# Changes to a minibinder against a Pseudomonadota DNA-binding protein

The target was a DNA-binding protein from Pseudomonadota.

Target sequence: MGDAALSSRKNLRREEASAYLREVYGIRLATATLAKMVTTGGGPRYYKANRSPLYPTDELDAWAQRHLGPLRSSSAECAIRG

Starting binder: MSFVEWLFSQADKEEHKRLMRLAVEEGIKKFGSAEAFREYLREEAKKIKDSNKAAIIAKALLIGEKIAN

The predicted pose of the binder on its target:
């Protein structure tokens, strides 16, 4: 859904991204785990800026949705939200 | 205007890392403790649909954790 025209330009540093996933999605992904995923893969997509990963909120949202998987046991609530 | 709405306006202006810390300190004073402020922000984060505003709240929570330590 998306009025991409309101595009967020918030790019989060690693520790901020960890806090975002925890507070918004309830996903516990430690800062150290995020750092390891830069090397091993499987983590949220990011921009490389000054050798530090910057995680756009859009990519954190997308990763979180994939990580959470499909909603289960709630036939009346299929949408995550718009 | 609620405190969280004011917080959004401060974060939106620039690379205000210094100003965000001051705003968080003000919030801790307003709500009486770091714990009370953290709970306020967590409840507000649950209501926020805008990812950028949610990110601002997450940053404020992170800063508050650092101040408490």

All structures and outcomes here were computed rather than measured, and real binding may differ.

## L62V

The first candidate changed L62 in binder helix 4, whose contacts were unknown because the starting design could not be placed reliably. The complex bearing L62V was predicted to be tighter, and the change was kept. V62 packed against target E15 and E16, where a shorter side chain may have fitted more easily.

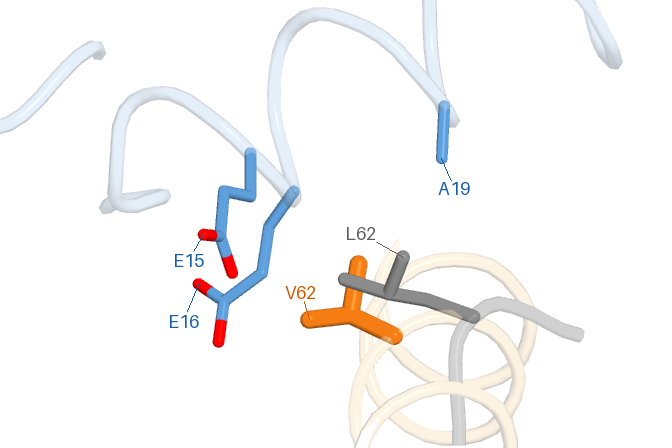
L62V beside target E15, E16 and A19, with the old side chain gray, the new one orange and target residues blue. Throughout, dashed lines are the polar contacts of just the one model drawn; some don't hold up in repeat predictions, and the text doesn't count them.

## R42K/N52D/L61M

Binder R42 formed a salt bridge with target E23, which binder L61 also touched. N52 contacted target K10 and the S8 backbone. R42K/N52D/L61M was predicted to be unfavorable for binding and was dropped. No dependable arrangement emerged to show which change was responsible.

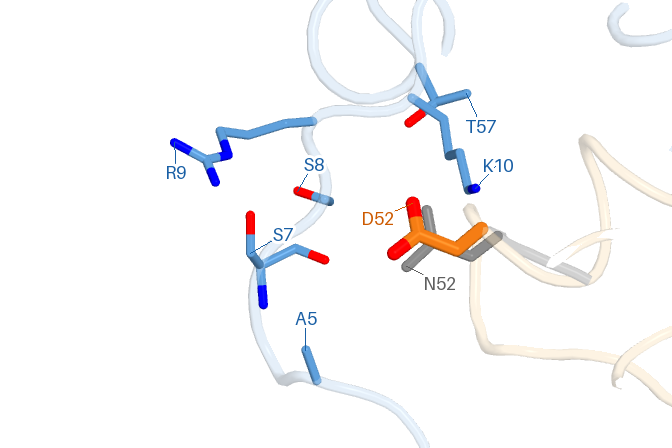
N52D near target S8, R9, K10 and T57.

## N52D/A58V/L61I

Binder N52 lay against target S8 and K10, A58 against target A19 and Y20, and L61 against target E23. N52D/A58V/L61I was likely an improvement and was carried forward.

D52 packed against target R9 and K10 and hydrogen-bonded to T57 and the K10 backbone. V58 extended its reach to target E23, I61 retained that contact, and binder E65 gained a salt bridge with target R22. Aspartate plausibly suited the basic loop, but it had also appeared in the previous candidate and could not take sole credit.

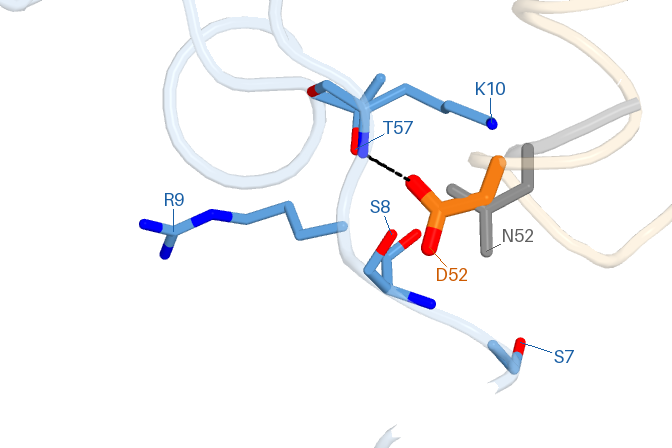
N52D with target S8, R9, K10 and T57.

## D52S/I61M/E65D

Binder D52 held the target loop and T57, I61 touched target E23, and E65 paired with target R22. Relative to the best design so far, D52S/I61M/E65D weakened the predicted association. S52 kept only the packing against target K10, and D65 had no stable partner, suggesting that the shorter side chains could not sustain the polar contacts.

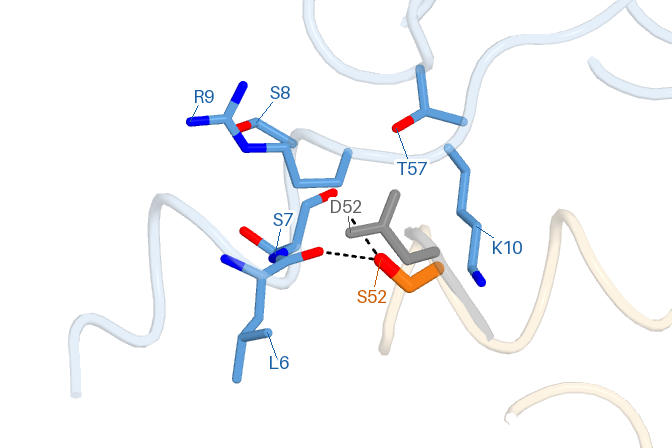
D52S beside target R9, K10 and T57.

## A11G/L22K/K59R

Binder A11 grazed target K10, L22 had no lasting contact, and K59 rested on target L12 and E16. With A11G/L22K/K59R, the modelled complex was tighter, and all three changes were kept. R59 formed a salt bridge with target E16 and a hydrogen bond to the N11 backbone, despite the nearby positive K10. Binder G11 and K22 made no stable contacts, so arginine was the likeliest contributor, though it was not tested alone.

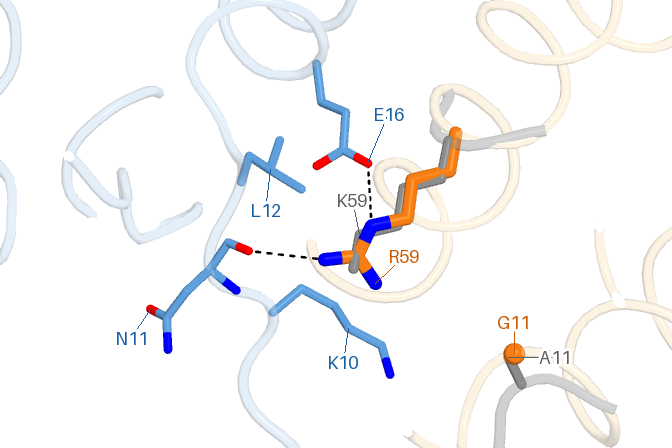
K59R and A11G with target K10, N11, L12 and E16.

## A54P

Binder A54 lightly brushed target Y20 and V24. A54P was predicted to be strongly unfavorable for binding, and the binder lost its defined placement. Proline lacks a backbone amide hydrogen and may have distorted helix 4, which carried most of the interface.

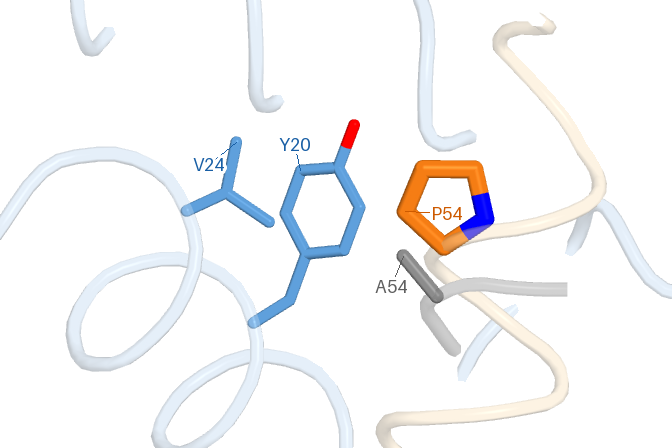
A54P next to target Y20 and V24.

## K53E/A54D/V58A

Binder K53 had no regular partner, A54 skimmed target Y20 and V24, and V58 packed against target A19 and Y20. K53E/A54D/V58A was likely a large setback. No reliable complex was found. Placing a charge by this nonpolar patch while trimming valine may have undermined the packing.

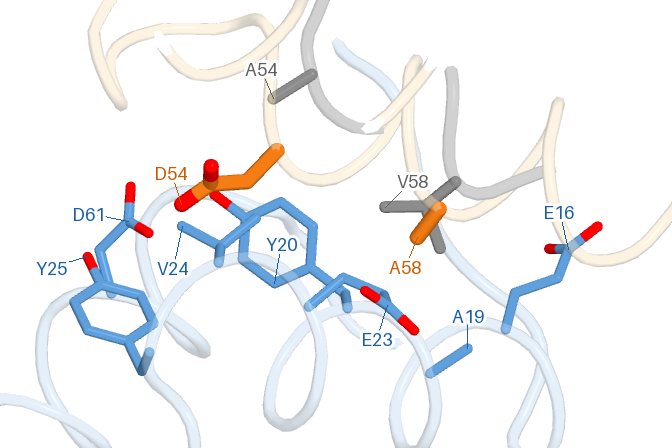
V58A and A54D, overlaid on the earlier design's pose, near target A19, Y20 and V24.

## R38S/I61E/E65K

Binder R38 formed a salt bridge with target E23, I61 packed against that same glutamate, and E65 paired with target R22. R38S/I61E/E65K greatly weakened the computed association, leaving the new contacts uncertain. Charge mismatch was a plausible cause: the changes removed a positive partner of target E23 and could have set like charges beside both E23 and R22.

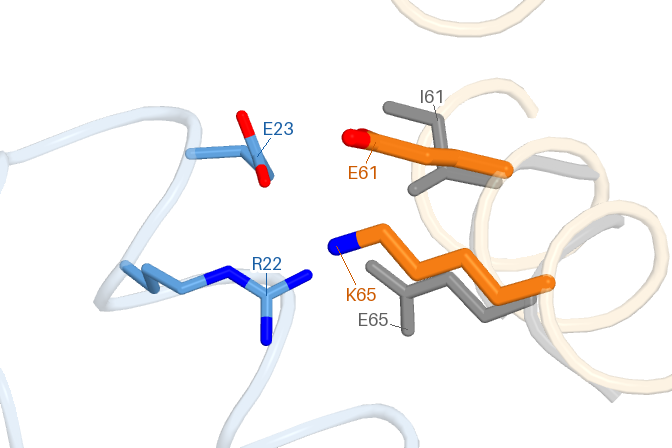
I61E and E65K, superimposed on the earlier design's pose, with target R22 and E23.

## D52Y

Binder D52 hydrogen-bonded to target T57 and the K10 backbone. The complex bearing D52Y was expected to be looser than with the best design so far. Y52 merely leaned on target R9. This isolated change suggested that a bulky ring could not replace the carboxylate's hydrogen bonds.

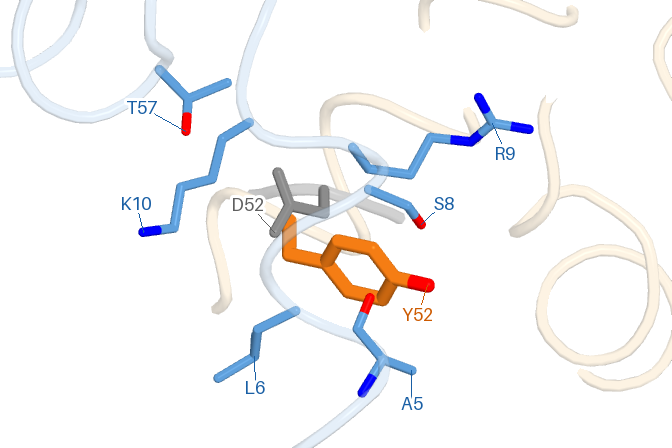
D52Y near target R9, K10 and T57.

## R42N/A54R/E65D

Binder R42 and E65 formed salt bridges with target E23 and R22, respectively, while A54 grazed target Y20 and V24. R42N/A54R/E65D was computed to be highly unfavorable for binding and gave no trustworthy placement. Shortening both bridging residues and crowding position 54 could each have contributed.

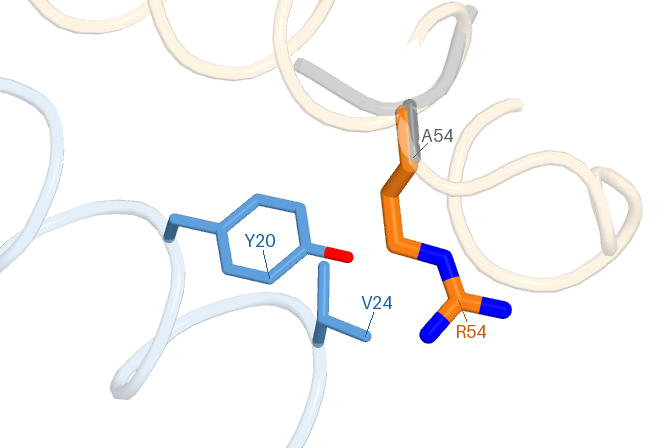
A54R, laid onto the earlier design's pose, beside target Y20 and V24.

## E39R/A45L

Neither E39 nor A45, both in binder helix 3, consistently touched the target. E39R/A45L was likely an improvement, and both changes were retained. L45 reached target E23 and V24, while R39 remained without a partner. Leucine probably extended the packed surface, although its effect was not isolated. Binder D52 also gained a hydrogen bond to the target R9 backbone.

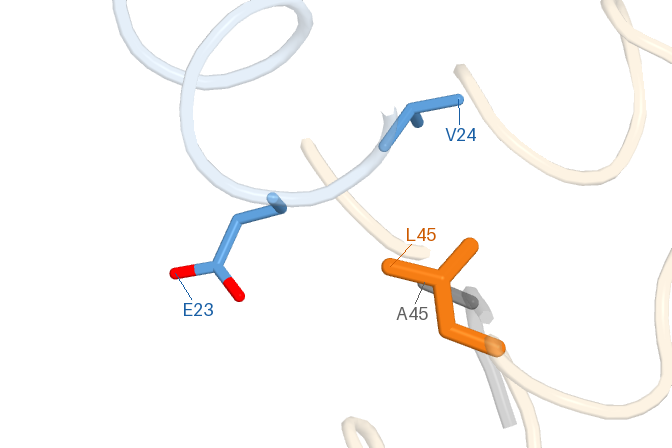
A45L with target E23 and V24.

## S51N/D52V/E65A

Binder S51 hydrogen-bonded to target D61, D52 to the target loop and T57, and E65 paired with target R22. Relative to the best design so far, S51N/D52V/E65A sharply weakened the predicted association. The binder had no well-defined position, perhaps because valine and alanine could not supply the acids' polar interactions.

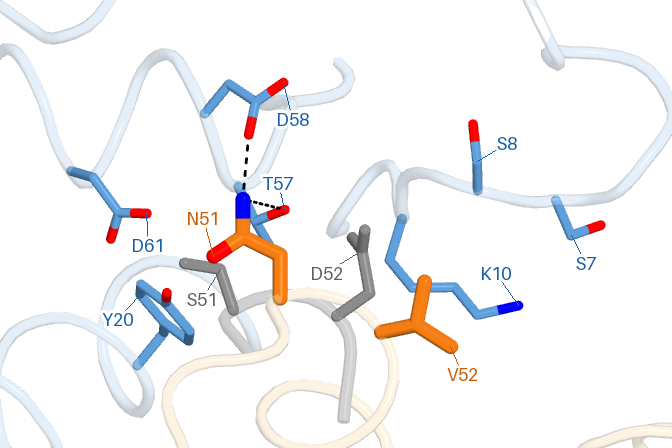
D52V and S51N near target K10, T57 and D61.

## V62L

Binder V62 rested against target E15. With V62L, which restored the starting residue, the complex was predicted to be much looser. L62 touched target E15, E16 and A19, but the binder shifted and its S51 lost the hydrogen bond to target D61. Leucine seemed too large here: touching more residues did not mean a better fit.

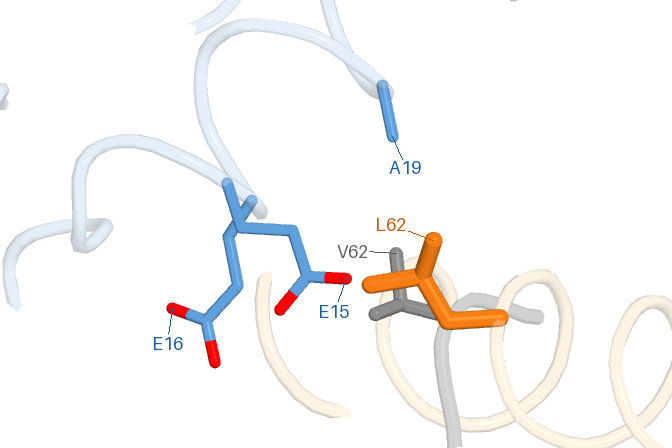
V62L beside target E15, E16 and A19.

## E15S/A55Y/V58L

Binder E15, in a loop, had no steady partner. A55 nestled among target K10, L12 and Y20, and V58 met target A19 and Y20. E15S/A55Y/V58L was predicted to be very unfavorable for binding. No credible arrangement remained, possibly because the larger side chains held helix 4 away from the target.

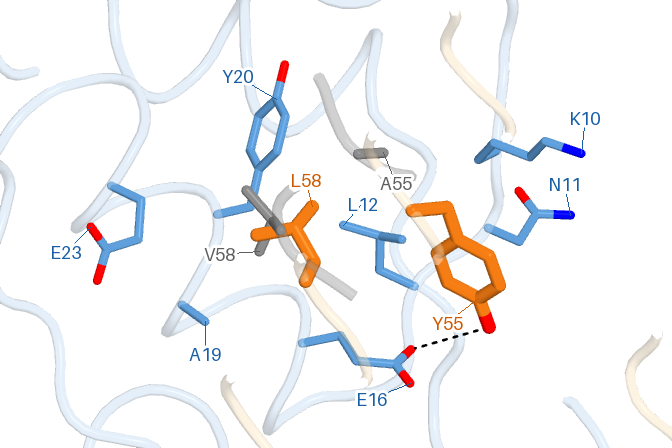
A55Y and V58L with target K10, L12, A19 and Y20.

## E14L/V62L

Binder E14 made no persistent contact, and V62 touched target E15. E14L/V62L was likely a setback. L62 again spread over target E15, E16 and A19, and binder D52 lost its bond to the target R9 backbone, consistent with crowding. L14 found no partner. A new salt bridge between binder E15 and target K10 may have softened the loss.

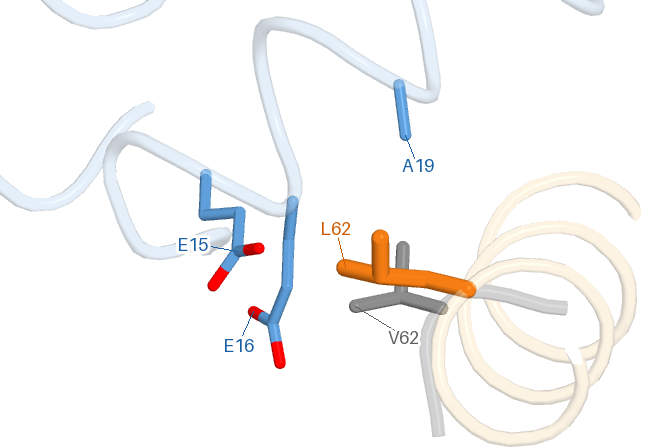
V62L among target E15, E16 and A19.

## E14A/R42W/R59H

Binder E14 had no stable contact, R42 paired with target E23, and R59 engaged target N11, L12 and E16. E14A/R42W/R59H greatly weakened the modelled association, and no contacts could be assigned with confidence. Tryptophan and mostly neutral histidine probably could not replace the arginines' salt bridges.

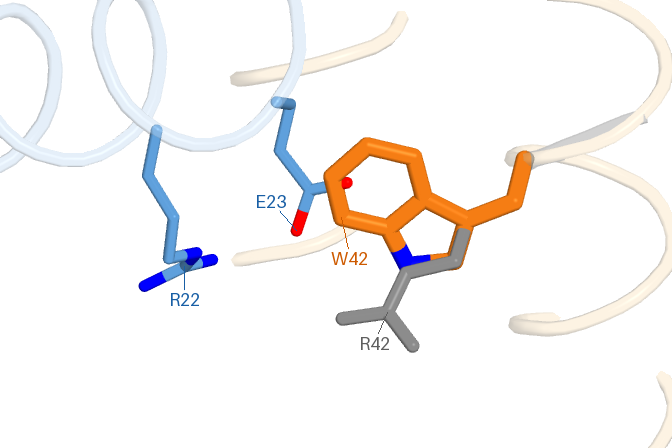
R42W, overlaid on the earlier design's pose, near target R22 and E23.

## What the predictions favored

The best design overall carried A11G/L22K/E39R/A45L/N52D/A58V/K59R/L61I/L62V and was predicted to be far better than the start.

Final binder: MSFVEWLFSQGDKEEHKRLMRKAVEEGIKKFGSAEAFRRYLREELKKIKDSDKAAIIVRAIVIGEKIAN

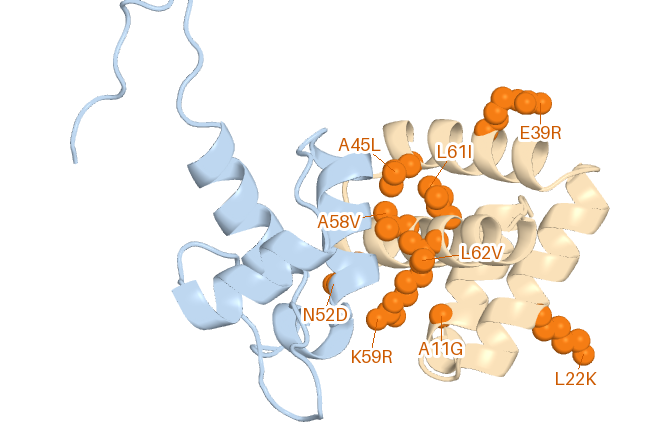
The whole final complex, with the target pale blue, the binder pale orange and side chains differing from the start as orange spheres.

Binder helix 4 carried most of the interface. The predictions favored compact hydrogen-bonding residues at its start: S51 for target D61, and D52 for target T57 and the R9 and K10 backbone. Along the helix they favored small residues at 54 and 55, near target Y20, and valine at 58 and 62. Binder I61 and L45 added nonpolar packing around target E23 and V24.

Long, complementary charged side chains surrounded this packing, with binder R42, R59, E65 and K66 pairing with target E23, E16, R22 and E15, respectively.

Single changes argued against tyrosine at 52, proline at 54 and leucine at 62. Combined changes argued, less conclusively, against charge at 54 or 61, methionine at 61, extra bulk at 55 and 58, and shortening, neutralizing or reversing the salt-bridging residues.